# Side-chain changes in a minibinder for SecB

The target was the preprotein translocase subunit SecB from Bacteroidota.

Target sequence: MEDYSKFQFKGFKIARSVIERNDKEASKKISLGFAPKGFIHKNDQKFQLQLGVKIEDENKSFHIEINAVANYHFENKEGLDNLGNFFYVNAPALLFPYIRAYISTLTNLSGFEPINLPTLNMTGLGEDLKNNTVEVE

Starting binder sequence: NMTIITIEPEEDDDGNLWAIIEQDGKKKKALGKEDDDGDYIFIFKDEDDNEQVLIVRFDDNGDFVKLHFV

Structure prediction before any mutation:
Amino acid sequence: MEDYSKFQFKGFKIARSVIERNDKEASKKISLGFAPKGFIHKNDQKFQLQLGVKIEDENKSFHIEINAVANYHFENKEGLDNLGNFFYVNAPALLFPYIRAYISTLTNLSGFEPINLPTLNMTGLGEDLKNNTVEVE
Amino acid sequence: NMTIITIEPEEDDDGNLWAIIEQDGKKKKALGKEDDDGDYIFIFKDEDDNEQVLIVRFDDNGDFVKLHFV
Repeated sequence: MEDYSKFQFKGFKIARSVIERNDKEASKKISLGFAPKGFIHKNDQKFQLQLGVKIEDENKSFHIEINAVANYHFENKEGLDNLGNFFYVNAPALLFPYIRAYISTLTNLSGFEPINLPTLNMTGLGEDLKNNTVEVE
Repeated sequence: NMTIITIEPEEDDDGNLWAIIEQDGKKKKALGKEDDDGDYIFIFKDEDDNEQVLIVRFDDNGDFVKLHFV
């Protein structure tokens, strides 16, 4: 029997996926927005990561909005203070490649030109997640 | 809290193309280098001093037709 992992990715869902183009004048100024939220369910030993991603030009001639929800199980034998690296580094590292691939595929299959997100580290997402995580019973 | 990264091309008076990248109130400017296929390649350092490569292409109307972080 293999050893049980202290932090297990239990999968994710795309809860919202929007891709739009309209007749507004395009702008060369592009914004990439990343909005993480974390929910620690201590009694259930579960962590939920909610990640919003928005991509648009300044005039909103195109707009992409993705909301993802990922779930994880963790062992709470060592207390929550020792688990921060799992929540704020490992959890987003496990989810982000799927979101990057989803957006690349979405843009390619929708007749848009390809868009590849920056690396997770460039986004600074881990620090934002730390600041936007709450404990829930 | 939300991280926003903005990217804006800017042409200087000599016709050089720059990418203006803004994150957390800080702006970085990278000179574009056109390759043989017509892509513009911008190389810059992120907050951790890691090299980042951004590849962009524009159509005849000036719209993005490729936006790739490598």

All structures and outcomes described here were predicted by computation rather than measured.

## 1. T3Y, P9L, V65P, K66S

In the starting binder's first strand, T3 hydrogen-bonded to target F34, T123 and D128, and P9 rested against target K28. Binder loop residues V65 and K66 lay by target E113.

The modelled interface improved, and this design became the baseline. Y3 kept the backbone bond to target F34 and laid its ring against that residue and helical G124 and L125. L9 gained a backbone bond to target K28, plausibly because leucine has the amide hydrogen that proline lacks. S66 settled against target E113 and P114, while P65 made only light contact. No single change can take the credit.

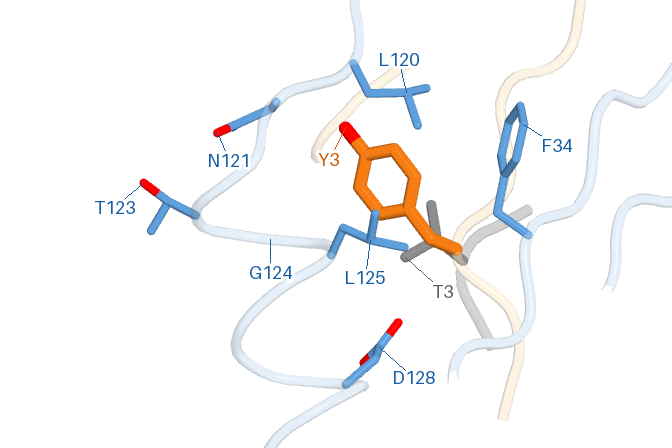
T3Y, with the old side chain gray, the new one orange, and target residues including F34, G124, L125 and D128 blue. Dashes in these pictures mark polar contacts in a single prediction; only those that persist from model to model count as bonds in the text.

## 2. M2E, V56I, P65V, S66K

Near the binder's N-terminus, M2 covered target G33, F34, A35 and K54. V56, in the sixth strand, had no steady target contact. P65 grazed target I30 and E113, and S66 met target E113 and P114.

The modelled interface deteriorated sharply. E2 only brushed the target, and K66 lost target P114; I56 stayed out of contact and V65 remained marginal. A charge may suit methionine's largely nonpolar patch poorly, and lysine may fit the target loop less closely than serine.

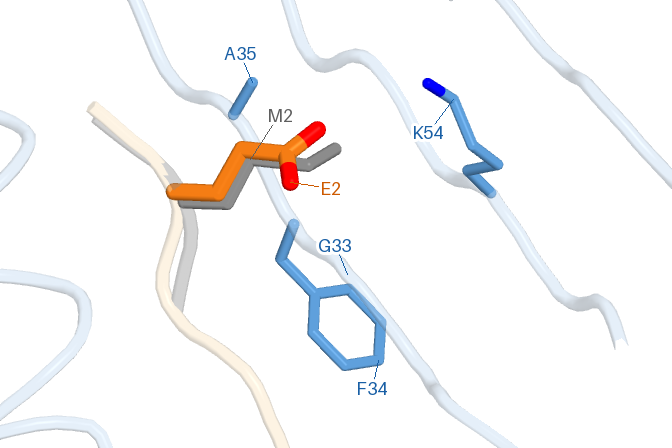
M2E beside target G33, F34, A35 and K54.

## 3. Y3T, D39N, S66K, V70Q

Binder Y3 spanned target F34, G124 and L125, and S66 adjoined target E113 and P114. D39, in the fifth strand, had no steady partner, and terminal V70 skimmed target R100.

A large deterioration of the modelled interface followed. T3 traded its contacts with target G124 and L125 for hydrogen bonding to D128, K66 made only glancing contact, and neither N39 nor Q70 engaged. Binder F69 also lost its backbone pairing with target N116, so loosening along that loop may have contributed.

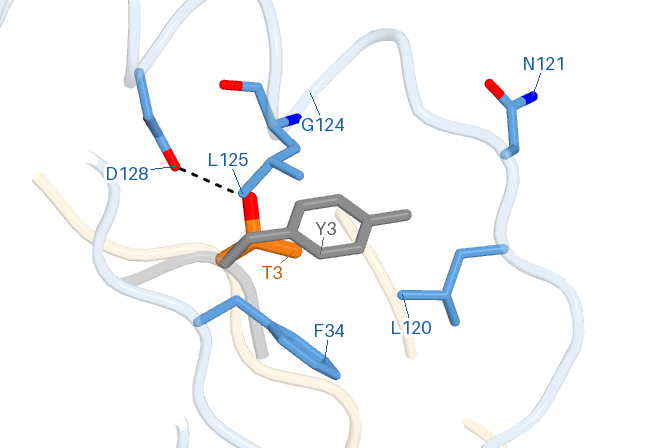
Y3T among target F34, G124, L125 and D128.

## 4. I5K, E8R, D24E

In the binder's first strand, I5 paired with target L32 and leaned on it, while E8 met target K29. Binder loop residue D24 hydrogen-bonded to target N121.

The modelled interface deteriorated, and the binder shifted. K5 lost the pairing and, like R8, lay against target S31, while E24 approached the like-charged target E127. Putting a charge beside a hydrophobic leucine probably disturbed the strand, and repulsion may have added to the cost.

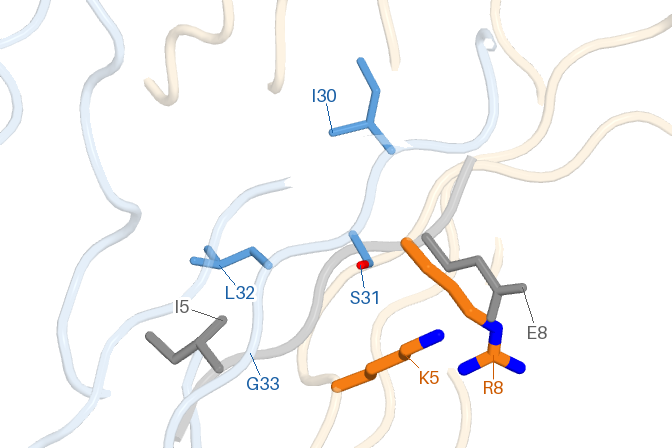
I5K and E8R by target I30, S31, L32 and G33, with the old binder superimposed on the new pose.

## 5. M2A, D63L, H68W, V70L

These changes all fell in binder loops. M2 lay across target G33 to A35 and K54, and H68 touched target N116. D63 grazed target A26 and K28, as V70 did target R100.

The modelled interface was essentially unchanged, so the baseline stayed. A2 made only faint contacts, whereas W68 spread over target S104, P114, I115 and N116. L63 and L70 remained peripheral. Either methionine was dispensable or the larger ring offset its loss.

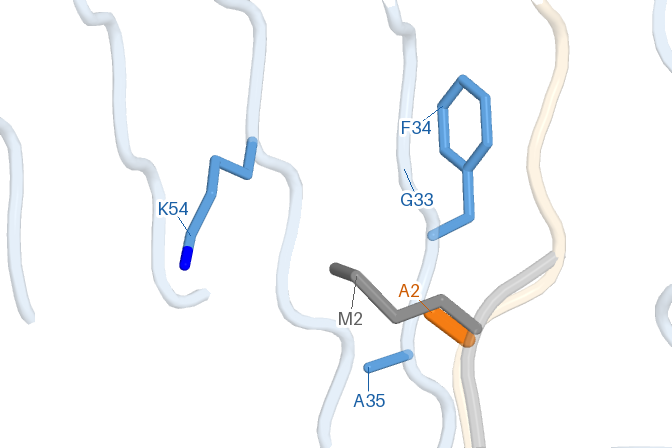
M2A next to target G33, F34, A35 and K54.

## 6. Y3M, I5R, I7M

Binder Y3, I5 and I7 formed a ladder of backbone hydrogen bonds with target strand residues F34, L32 and I30, respectively.

Here the modelled interface deteriorated greatly. The strand slipped out of register: binder I4 now paired with target F34, and M7 with target L32. R5 hydrogen-bonded to target S31, and M3 reached target G52 to K54. Arginine's poor fit in a hydrophobic position is a plausible cause, although it was not tested alone.

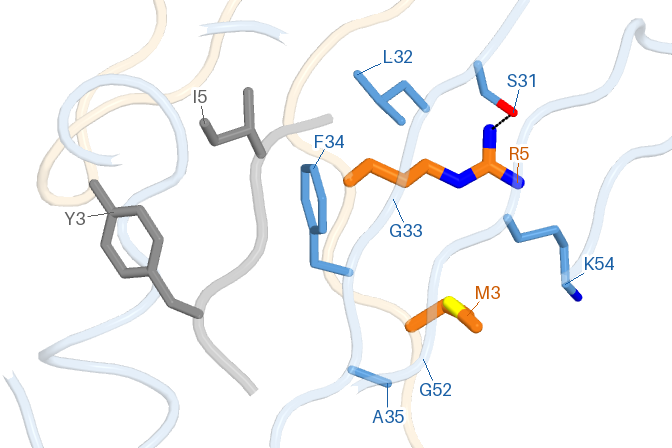
Y3M and I5R near target S31, L32, F34 and K54, with the old binder overlaid on the new pose.

## 7. I5H, F64Y, V70W

Binder I5 sat against target L32, the loop residue F64 against target R21, F62 and E113, and V70 lightly against target R100.

The modelled interface deteriorated markedly. H5 kept its backbone pairing but leaned on target F34, and binder I7 lost its side-chain contact with target L32. Y64 gave up target E113, and W70 found no steady partner. Poorer hydrophobic cover of target L32 may explain part of the loss.

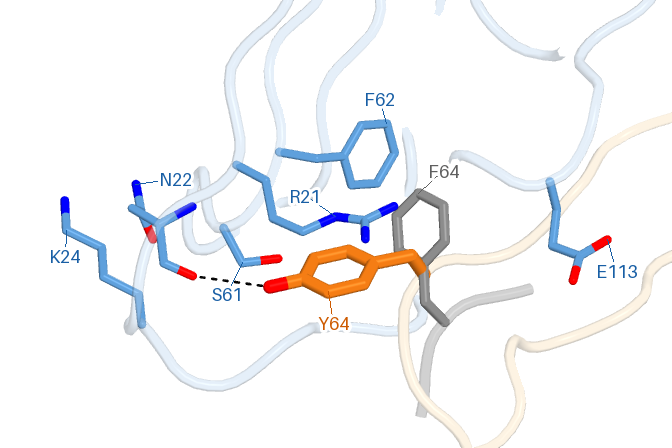
F64Y with target R21, F62 and E113.

## 8. I5H, D24N, F69I

Binder I5 paired with target L32, and D24 bonded to target N121. In the binder's C-terminal loop, F69 held target R100 and N116 through its backbone and lay against target L117 and P118.

The result was a steep deterioration of the modelled interface. In a shifted pose, H5 lost its strand pairing, N24 lost the bond to target N121, and I69 retained only target P118. Weakening the strand and the tail together probably left little to hold the original arrangement.

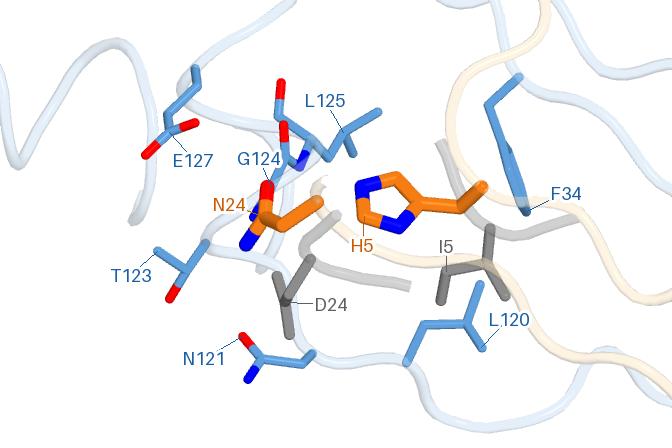
I5H and D24N near target F34, N121, G124 and L125, with the old binder fitted to the new pose.

## 9. Y3T, I55V, L67F, H68F

Binder Y3 contacted target F34, G124 and L125, while I55, in the sixth strand, had no steady contact. In the binder's tail, L67 touched target I30 and paired with target P114 and N116; H68 also met N116.

The modelled interface held about level, and the baseline was retained. F67 and F68 preserved their predecessors' contacts, and V55 stayed uninvolved. T3 hydrogen-bonded to target D128, and binder N1 to target N132. These polar contacts may have compensated for the missing ring, which was not essential in this combination.

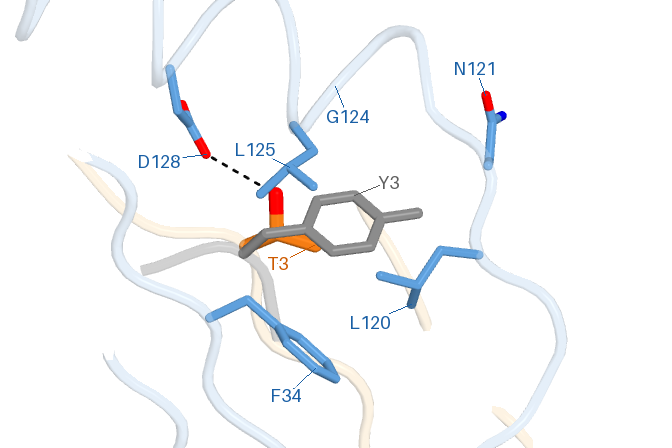
Y3T facing target F34, G124, L125 and D128.

## 10. I7F, D63V, P65K, F69I

Binder I7 paired with target I30 and touched target L32, while F69 lay on target L117 and P118. D63 and P65 made only glancing contacts.

No clear change emerged in the modelled interface, and the baseline stood. I69 kept its backbone pairing with target N116 but lost the ring's contacts. F7 now reached target P118 as well as L32, suggesting that a larger residue in the strand could make up for a smaller one in the tail. V63 and K65 had little or no contact.

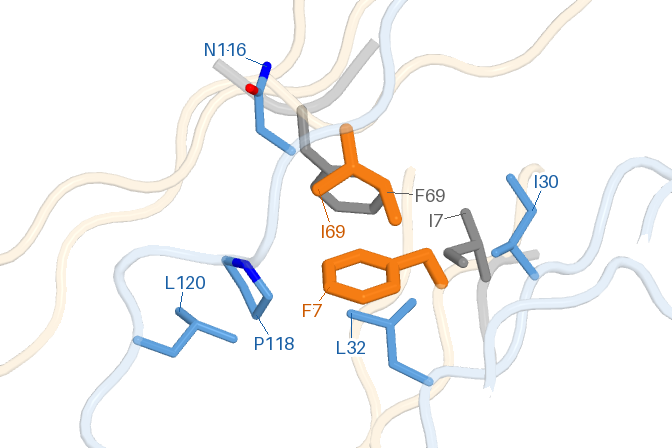
F69I and I7F around target I30, L32, N116 and P118, with the old binder placed on the new pose.

## 11. T6F, Q52A, D63Y, F69Q

Binder T6, in the first strand, touched target K29, and Q52, in the sixth, skimmed target P118. D63 grazed target A26 and K28, and F69 covered target L117 and P118.

The modelled interface deteriorated severely, and the binder could not be placed reliably, so no new contacts could be read. Replacing a hydrophobic ring with polar glutamine is a reasonable suspect, but remains a guess.

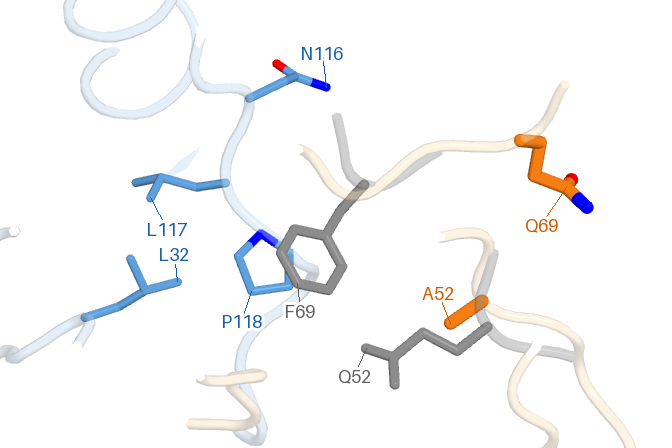
F69Q and Q52A near target L32, N116, L117 and P118, with the variant superimposed on the earlier pose.

## 12. E8D, F64N, H68D

Binder E8 lay against target K29. In the binder's C-terminal loop, F64 contacted target R21, F62 and E113, and H68 rested on target N116.

The modelled interface improved, making this design the new baseline. N64 hydrogen-bonded to target R21 while still touching E113, D68 hydrogen-bonded to target N116, and D8 stayed against target K29. Short polar side chains seem to have suited these polar partners, though their separate contributions are unknown.

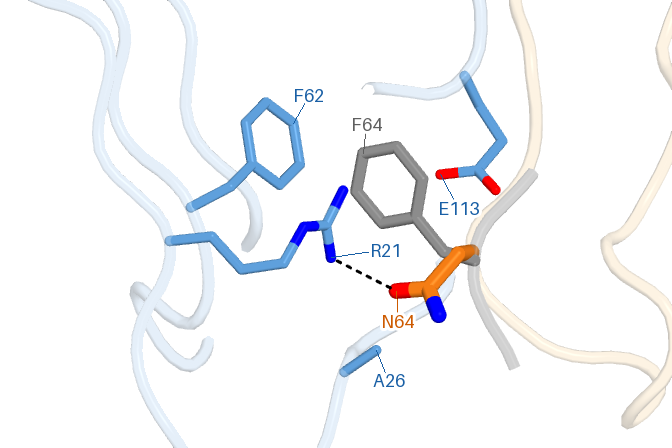
F64N beside target R21, A26, F62 and E113.

## 13. Y3V, D68T, F69Y

Binder Y3 touched target F34, G124 and L125, D68 bonded to target N116, and F69 met target L117 and P118.

This time the modelled interface deteriorated. T68 and Y69 kept the existing contacts, and Y69 added target M122. V3 retained its backbone pairing, but its side chain met only target L125 and D128. Having neither tyrosine's reach nor threonine's hydroxyl, valine may have served less well, although the contacts do not settle the cause.

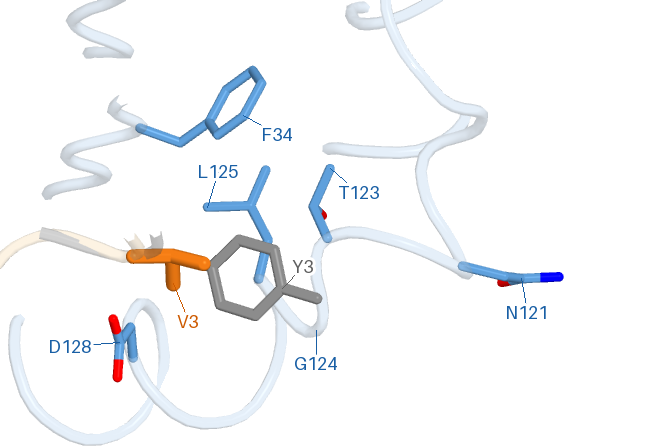
Y3V amid target F34, G124, L125 and D128.

## 14. Y3W, I5S, N64W, D68Q

Binder Y3 and I5 paired with target F34 and L32, while N64 and D68 hydrogen-bonded to target R21 and N116.

The modelled interface deteriorated heavily. Both tryptophans found broad contacts, W3 around target F34 and K54 and W64 around target F62 and E113. However, S5 and Q68 hardly engaged, and the strand slid so that binder I4 and T6 took over the pairing. Extra surface contact apparently could not make up for the lost register.

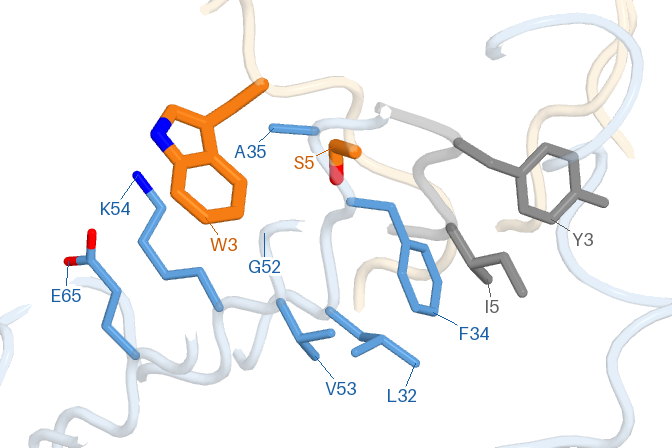
Y3W and I5S by target L32, F34, A35 and K54, with the old binder aligned to the new pose.

## 15. T6S, D24S, G62I

Binder T6 brushed target I30 and S31, and D24 had no steady contact in this baseline. The backbone of binder loop residue G62 hydrogen-bonded to target K28.

A major deterioration of the modelled interface came with a changed pose. I62 lay at a different patch, including target A35 and G52 to K54, neither serine engaged, and binder N64 lost target R21 and E113. Glycine permits backbone angles that branched isoleucine resists, so the loop may have depended on it.

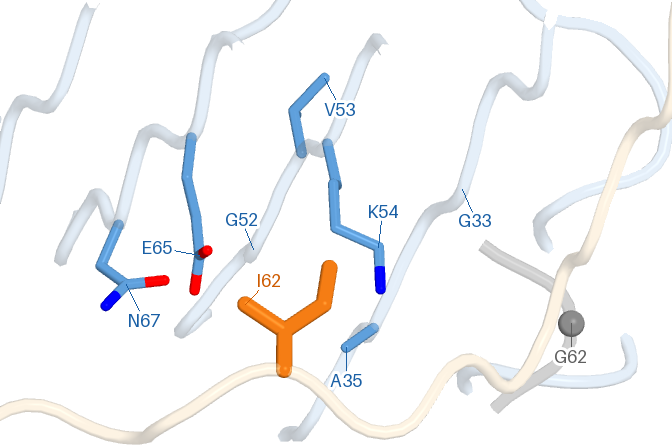
G62I against target A35, G52, V53, K54 and E65, with the old binder overlaid on the new pose.

## 16. T6H, F58Y, P65I, F69H

Binder T6 and P65 touched the target only lightly. In the binder's loops, F58 leaned on target K28, and F69 engaged target R100 and N116 to P118.

The modelled interface deteriorated substantially. H69 exchanged all those contacts for a hydrogen bond to target T119. Y58 loosened from target K28 as I65 met it, and H6 remained marginal. The more polar histidine probably failed to hold the tail in place.

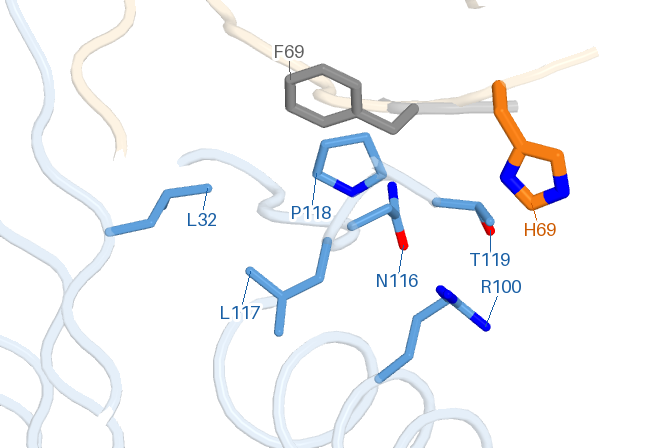
F69H among target R100, N116, L117, P118 and T119.

## 17. M2E, Y3T, N64F, S66K

Binder M2 and Y3 flanked target F34, N64 bonded to target R21, and S66 fitted against target E113 and P114.

The modelled interface deteriorated by a wide margin. E2 kept only target A35, and T3 bonded to target D128. F64 traded its hydrogen bond for nonpolar contacts, and K66 lost target P114. Every design restoring K66 had fared much worse, which suggests a preference for serine, though other changes always accompanied it.

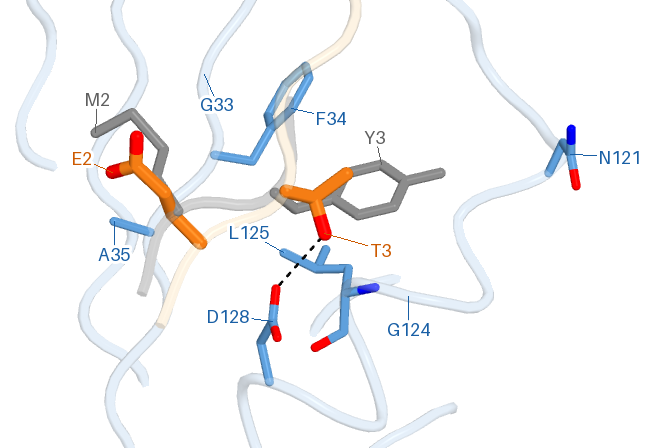
Y3T and M2E alongside target F34, A35, L125 and D128.

## 18. D24T, D63N, F69N

Binder D24 had no steady partner, and D63 just reached target K28. F69 bonded through its backbone to target R100 and N116 and covered target L117 and P118.

There was a pronounced deterioration in the modelled interface. N69 touched only target T119, while T24 and N63 made no steady contact. Because the other positions had contributed so little contact, removal of the hydrophobic ring is the likeliest cause.

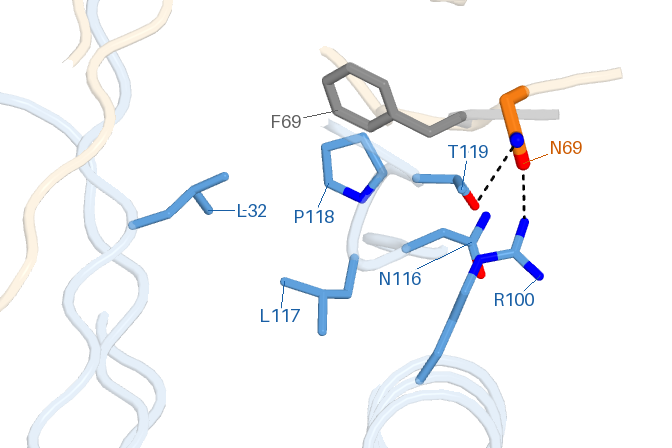
F69N near target R100, N116, L117, P118 and T119.

## 19. D8E, D24Y, L67K

Binder D8 met target K29, and D24 lacked a steady contact. L67 rested on target I30 while its backbone paired with target P114 and N116.

The modelled interface deteriorated drastically, leaving no trustworthy placement of the binder. Contacts therefore cannot explain the result, but lysine may have put a charge where the target's strand and loop needed a hydrophobic bridge.

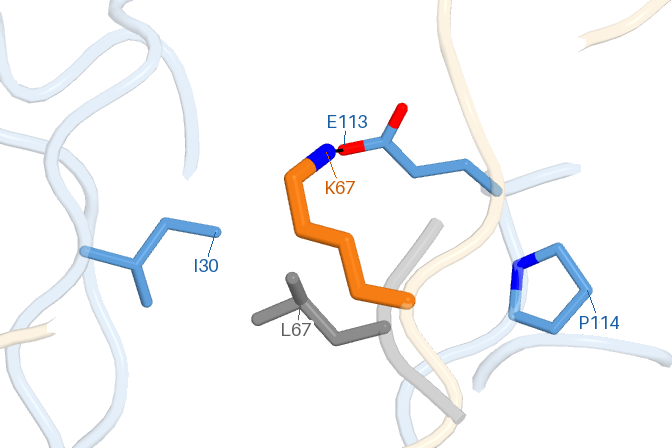
L67K beside target I30, E113 and P114.

## What the predictions favor for SecB

Design 12 was the best overall. It carried T3Y, P9L, V65P and K66S from design 1, plus E8D, F64N and H68D. Its modelled interface was confidently predicted and greatly improved over the start.

Final binder sequence: NMYIITIDLEEDDDGNLWAIIEQDGKKKKALGKEDDDGDYIFIFKDEDDNEQVLIVRFDDNGDNPSLDFV

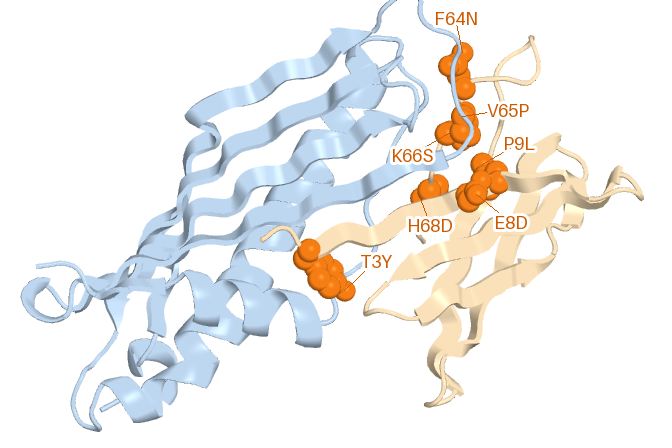
The final complex, with the target pale blue, the binder pale orange, and side chains that differ from the start as orange spheres.

The predictions favor a binder that pairs its backbone with two stretches of the target: binder positions 3, 5, 7 and 9 along target F34 to K28, and positions 67 and 69 along target P114 to N116. Hydrophobic side chains appear to secure both, with isoleucine at 5, isoleucine or phenylalanine at 7, leucine or phenylalanine at 67, and phenylalanine at 69. Isoleucine at 69 was tolerated in a design that also had phenylalanine at 7.

Around this core, they favor tyrosine at binder position 3, with threonine sometimes tolerated, leucine rather than proline at 9, and glycine at 62. Short polar residues at 64, 66 and 68 suit the surface formed by target R21, E113, P114 and N116.

They argue against polar or charged replacements at binder positions 5 and 67, and against glutamine, histidine or asparagine at 69. Glutamate at 2, isoleucine at 62 and lysine at 66 also accompanied large losses. Because every design combined several changes, these preferences are inferences from the predicted patterns.